The target was a response regulator from Roseobacteraceae, possibly just one domain of the protein: MEAEKTTAARPSRPLVLVVDDEALLAMELEMVLDEAGFEVLGPAGSVSDALALIGGEHIDAAVLDVNLHDERSDDIADSLEACDVPFVFLTGHTREALPERHRHRPLIAKPFRESELLGHINSLVAQRSEQVS

The starting binder was this nanobody: EVQLVESGGGLVQAGESLRLSCAASGSIADILFAGWYRQPPGKQREGVAAISRDGRPKYAESVKGRFAISKANAKNTVYLQMNSLRPEDTAVYYCKVSLDGRDYWGQGTQVTVSS

Predicted starting complex, target first:
């Protein structure tokens, strides 16, 4: 019996986690990423939802738009780091508002430009591919 | 630069309908998305509905099933159909368009729903 039923989804598209508690902005991010050939995980609108997704999926890159003054949003960034998932912050704040341990991460100012977002995501996905190869 | 002008607001009784229009000075076919936000008296502006480039809508939970967003690219206009209006829907309604990393906002139209 050599026929194997291929029911497992092979990601033909890199999987990008979106964390954003603003539903309309999360939709905007999802639309841009989907049109560019990425599969979107989430969007997750809470810290607990985001942490659950990180633990359950192989993620190629992430975009984080959470309240930078919330200690639990640091948990999301820490979890992504622990899983070696590269990520970019999307924020209306400056880099100095990031926790020091994540201040080196890429940052996109709101409102985002499509070309800037995709440039960062492509770079992150390439970085992730080298990690797991 | 894109300019947005909202119209269609007014005073209505609870249970009635209104249709808001947002006319853009330029093409809206290539936008990332368009949306409606509202600012109730004494409260922060909140999202109401958005529509993607491809015409896919999304709604705040409080208006789902009552409001419908659409756009007519040939008319460069975004619409918000508001049915079964409630006093809680009273607000200044703003149109927003996101294009090339920029947000463009209209000046707002008042919607007042009396009981």
């Amino acid at each position: 019996m050599e026929a194997e039923k291929t029911t497992a989804a092979r990601p033909s598209r890199p999987l990008v986690l979106v964390v954003d508690d603003e539903a309309l902005l999360a939709m905007e991010l999802e639309m841009v990423l989907d049109e560019a050939g990425f599969e979107v995980l989430g969007p997750a609108g809470s810290v607990s939802d985001a942490l659950a997704l990180i633990g359950g999926e192989h993620i190629d890159a992430a975009v984080l738009d959470v309240n930078l003054h919330d200690e639990r949003s640091d948990d999301i960034a820490d979890s992504l780091e622990a899983c070696d998932v590269p990520f970019v912050f999307l924020t209306g704040h400056t880099r100095e508002a990031l926790p020091e341990r994540h201040r080196h991460r890429p940052l996109i100012a709101k409102p985002f430009r499509e070309s800037e977002l995709l440039g960062h995501i492509n770079s992150l996905v390439a970085q992730r591919s080298e990690q797991v190869s | 630069e894109v300019q947005l002008v909202e119209s269609g607001g007014g005073l209505v009784q609870a249970g009635e309908s209104l249709r808001l229009s947002c006319a853009a000075s330029g093409s809206i076919a290539d936008i990332l998305f368009a949306g409606w936000y509202r600012q109730p008296p004494g409260k922060q502006r909140e999202g109401v509905a958005a529509i993607s480039r491809d015409g896919r809508p999304k709604y705040a939970e409080s208006v789902k099933g009552r409001f419908a967003i659409s756009k007519a690219n040939a008319k460069n206009t975004v619409y918000l159909q508001m049915n079964s209006l409630r006093p809680e829907d009273t607000a200044v309604y703003y149109c927003k368009v996101s294009l090339d990393g920029r947000d463009y906002w209209g000046q707002g139209t008042q919607v007042t729903v009396s009981s």

We'll number residues sequentially along each chain, rather than by an antibody scheme. The structures and outcomes here were all predicted, with no binding measurements behind them.

Let's look at the site. It took in a helical stretch of the target from A23 to E35, where greasy L24, M27, M31 and V32 lay among acidic residues, along with the loop P111 to R113 and neighbouring E114.

At the start, the binder's CDR1 laid L32 and F33 against the helix, and framework Y37 met target L24. In CDR2, R53 and R56 made salt bridges, while D54 sat near the target's like-charged E35. From CDR3, D103 rested on target P111. Each variant was built on the best design so far, which we'll call the parent.

We began with R53S, in CDR2, and the predicted strength of binding shrank. The arginine had formed salt bridges with target E35 and E114, and with serine the binder found no reliable pose. A short, neutral side chain presumably could not hold those acids, so R53 stayed.

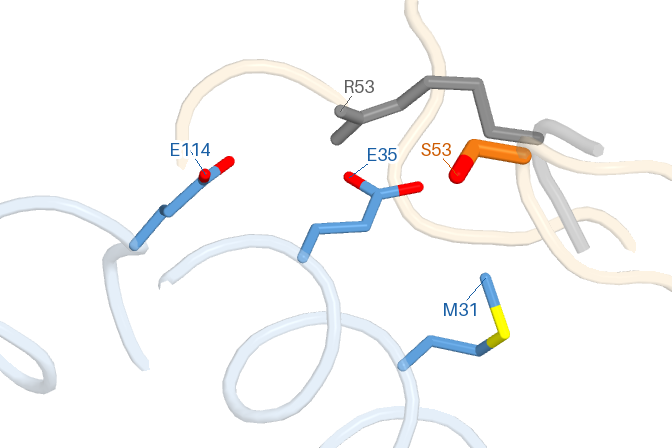
R53S is overlaid on the parent's pose near target M31, E35 and E114, with the old side chain gray, the new one orange and target residues blue. Dashes in these pictures mark polar contacts in a single prediction; some don't hold up in repeat predictions, and the text doesn't count them.

The L32F form, changed in CDR1, was predicted to perform on a par with the parent. Leucine had lain against target E28, V32 and E114. Phenylalanine kept V32 and E114 but left E28, while binder F33 picked up target M31. It looked like an even trade, and the swap was not kept.

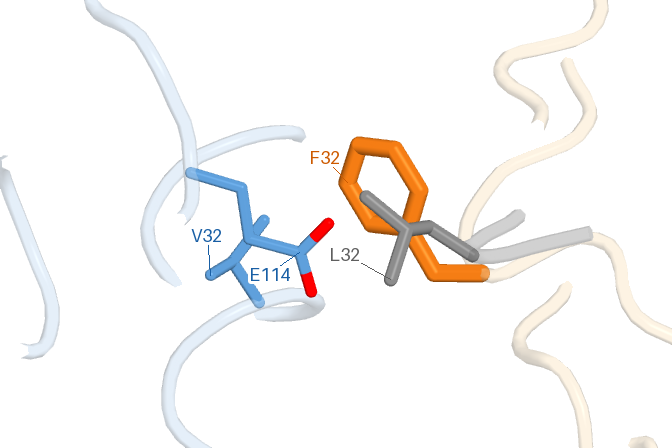
L32F is shown with target V32 and E114, the old binder overlaid on the new pose.

With P57T+L99E in place, the binder plausibly bound better, going by the prediction. Neither old residue had touched the target steadily. In CDR2, T57 now grazed target M31, while E99 in CDR3 still had no steady partner. But next door, binder D100 settled against target R113 and hydrogen-bonded to the backbone of E114. The benefit may have been indirect, and we can't assign it to either swap. This became the parent.

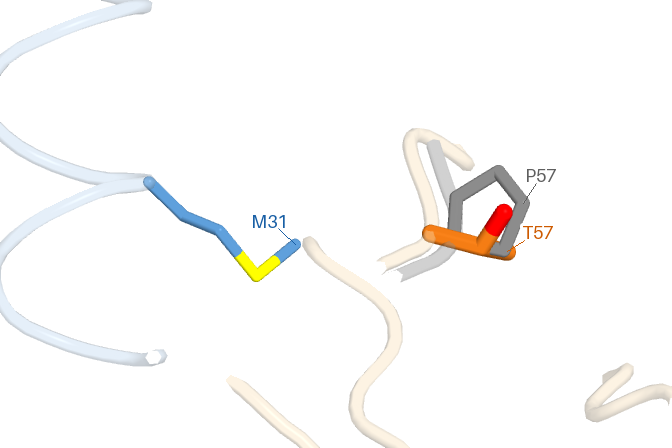
P57T is shown with target M31, the old binder overlaid on the new pose.

For the G101N variant, in CDR3, predicted binding weakened sharply. The glycine had made a backbone-to-backbone hydrogen bond with target F112, and with asparagine no dependable pose emerged. Glycine can approach closely and bend in ways other residues resist, which this pairing probably required. The parent stood.

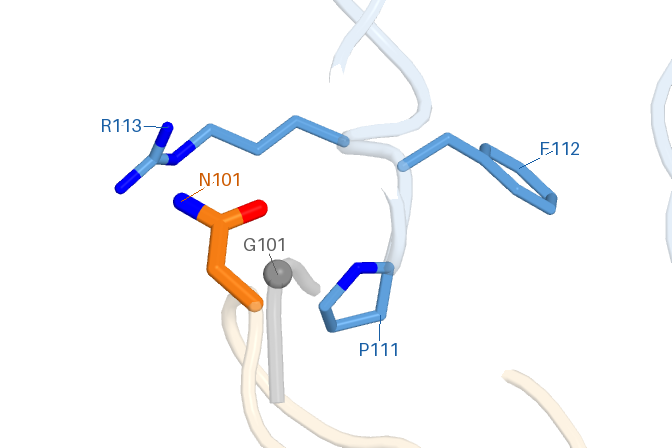
G101N is overlaid on the parent's pose near target P111, F112 and R113.

One residue along, the R102H form performed about as well as the parent in the model. Arginine and histidine alike only brushed target P111, so the arginine's charge seemed to matter little. We stayed with the parent.

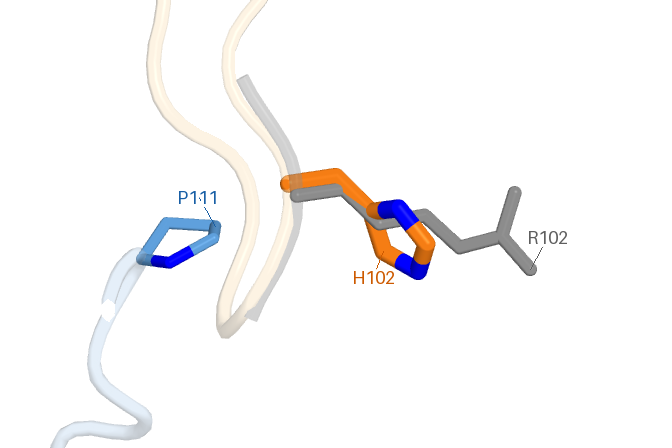
R102H is shown beside target P111.

With F33L in CDR1, the binder was expected to bind much the same. The ring had covered target E28, M31 and V32. Leucine lay on M27 and E28 instead, and binder L32 also met E28. Another hydrophobic side chain could apparently serve on this helix, but F33 remained.

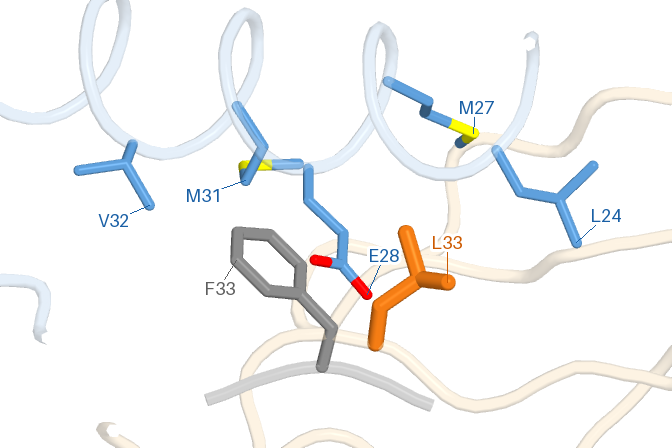
F33L is shown among target L24, M27, E28, M31 and V32.

For the F33N+D103L variant, computed binding strength fell steeply, and no convincing pose remained. Asparagine put a small polar group where F33 had covered the helix. In CDR3, leucine replaced an aspartate that rested on target P111, albeit near the like charge of E28. Lost hydrophobic packing is a reasonable suspect, but either swap could have been responsible. Both were dropped.

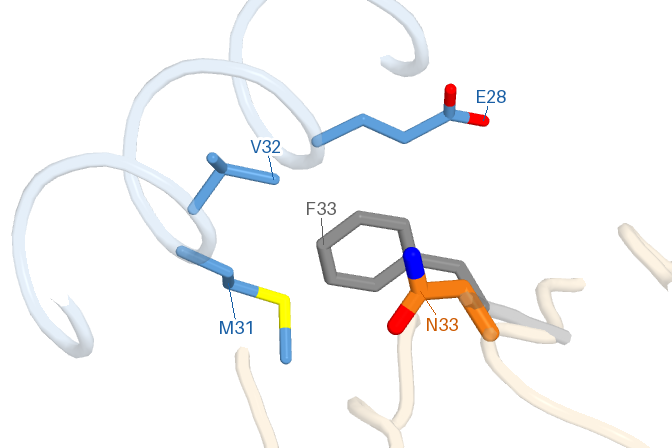
F33N is overlaid on the parent's pose near target E28, M31 and V32.

The D54H+G101W form was predicted to perform far worse than the parent, and it had no settled pose. Histidine removed the negative charge beside target E35, while tryptophan brought bulk to the backbone pairing with target F112. Given G101N, losing the glycine could have been enough, so we learned little about D54H. Neither was kept.

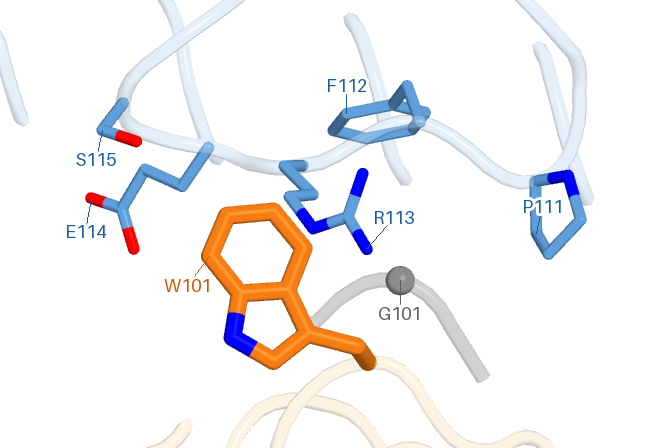
G101W is overlaid on the parent's pose near target residues P111 to S115.

With F33H+A50F, the binder plausibly bound worse in the model. H33 kept the ring's contacts with target M31 and V32, left E28, and hydrogen-bonded to E35 and E114. In CDR2, A50 had only skimmed target L24 and M31, whereas F50 pressed on M27 and M31. But the pose shifted. Binder R53 and S98 gained hydrogen bonds, yet D103 came near the like-charged target E114, and D100 and G101 lost their hold on target F112 to E114. The new contacts apparently did not repay that loss, and the parent stood.

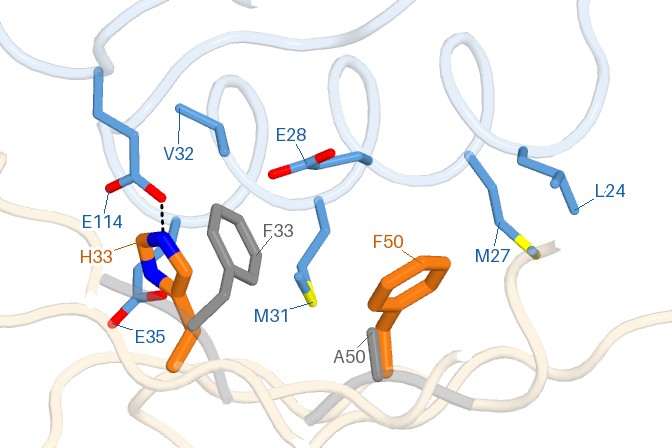
F33H+A50F is shown with target residues including M27, M31, E35 and E114, the old binder overlaid on the new pose.

For the K96Y+D100H variant, both swaps in CDR3, predicted affinity dropped a long way, with no trustworthy pose. K96 had lain on target L24 and formed a salt bridge with E28, and D100 had held R113 and the E114 backbone. Both charges suited their surroundings, so either loss might explain the result. We kept both original residues.

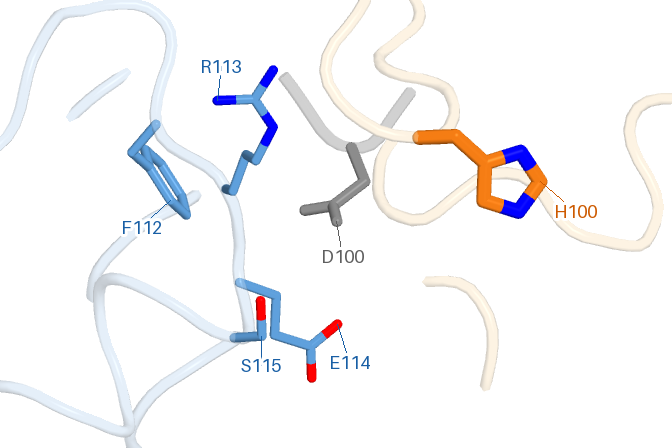
D100H is overlaid on the parent's pose near target F112, R113, E114 and S115.

The L32F+R56N form outperformed the parent in the prediction. F32 lay on target V32 and E114, as leucine had. In CDR2, R56 had made a salt bridge with target D34 and leaned on E35, while the shorter N56 hydrogen-bonded to E35. Binder F33 also gained target L24, and A50 gained M27, suggesting a snugger seat on the helix. L32F alone had been neutral, but on an earlier parent, so we can't credit R56N outright. Both were carried forward.

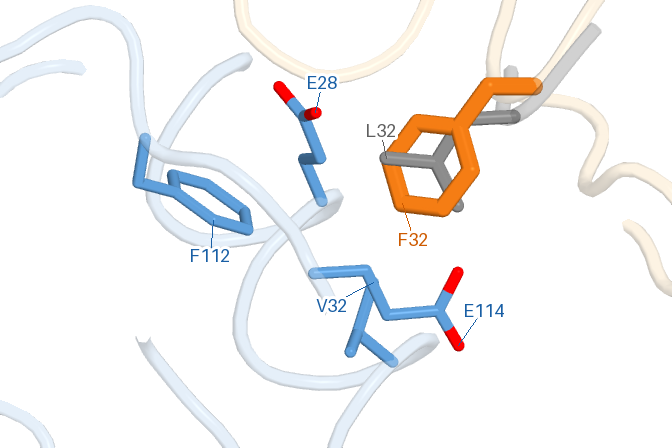
L32F is shown with target E28, V32, F112 and E114.

With A50R, the binder was expected to bind far worse. Alanine had sat against target M27, and arginine left no credible pose. There was probably too little room for a long, charged side chain, which would also fit the shifted pose of the variant containing A50F. Alanine stayed.

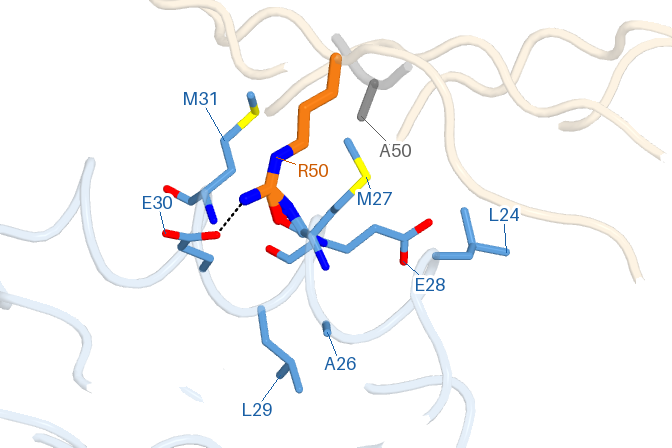
A50R is shown near target residues including L24, M27, E28 and M31.

For the R102Y variant, modelled binding strength shrank greatly. Arginine had brushed target P111, and tyrosine brushed R113 instead. Across the interface, binder F33 lost target L24 and A50 lost M27. Since histidine had been tolerated earlier, the larger ring may have disturbed the seating, though such light contacts hardly explain so large a fall. The swap was dropped.

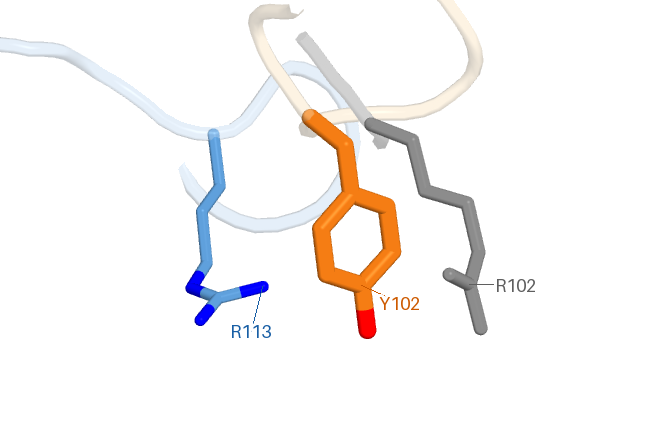
R102Y is shown with target R113, the old binder overlaid on the new pose.

The I31S form, changed in CDR1, was predicted to do better than the parent. Neither isoleucine nor serine touched the target steadily, so the contacts offer no explanation. It became the parent.

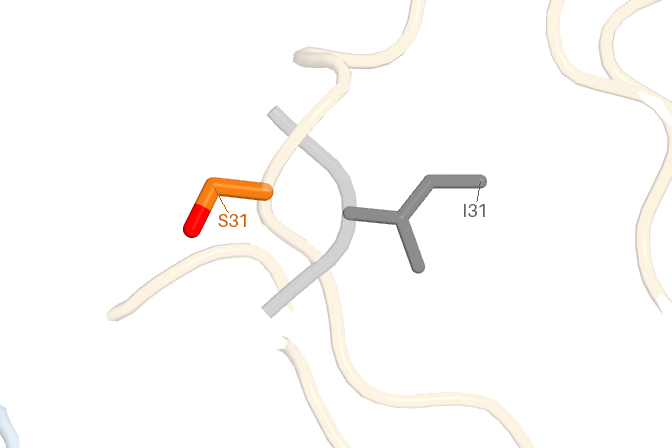
I31S is shown with no target residue close enough to be drawn.

With D54R in CDR2, the binder plausibly bound better, by the computation. Aspartate had faced the like charge of target E35. Arginine lay along E35 and formed salt bridges with both it and E114. Turning repulsion into attraction was the likely reason, and the swap was kept.

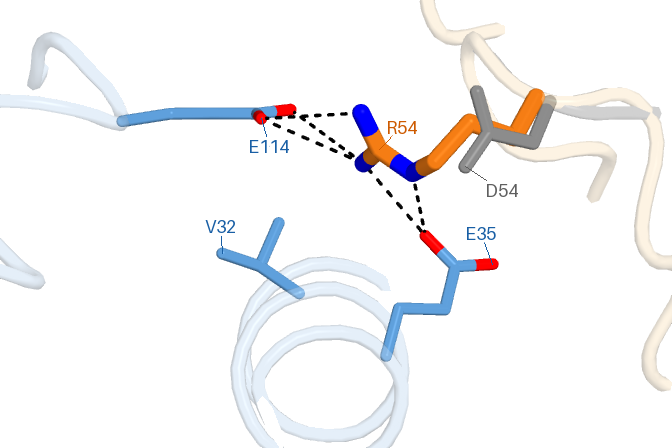
D54R is shown with target V32, E35 and E114.

That left I31S+L32F+D54R+R56N+P57T+L99E as the best design, predicted to bind far better than the start, with a confidently modelled interface: EVQLVESGGGLVQAGESLRLSCAASGSIADSFFAGWYRQPPGKQREGVAAISRRGNTKYAESVKGRFAISKANAKNTVYLQMNSLRPEDTAVYYCKVSEDGRDYWGQGTQVTVSS

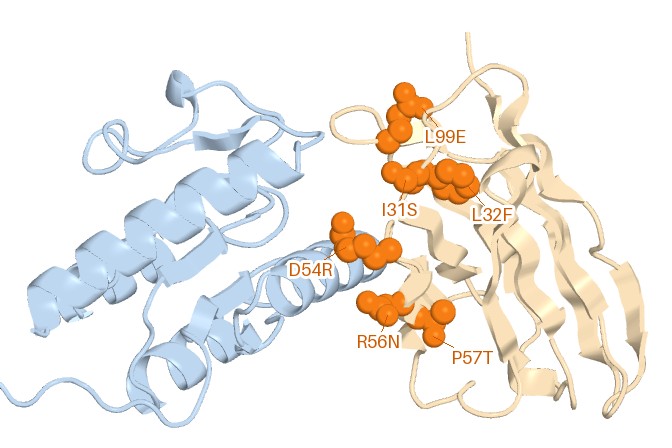
The whole final complex is shown with the target pale blue, the binder pale orange and side chains that differ from the start as orange spheres.

So what did this target want? The predictions favored positive charge facing its acids: binder R53 and R54 at target E35 and E114, with a neutral hydrogen-bonding N56 alongside. K96 at target E28 and K58 at E30 fitted the same pattern, though neither was tested alone. Against the helix, the predictions favored a hydrophobic residue at binder position 33 and a small one at 50. At target F112 to E114, they favored glycine at binder position 101, with D100 beside it. Away from steady contact, they favored S31, and T57 together with E99.

They argued against an acid at binder position 54, serine at 53, arginine at 50, tyrosine at 102, replacing G101, and new contacts that came at the cost of CDR3's grip on the target backbone.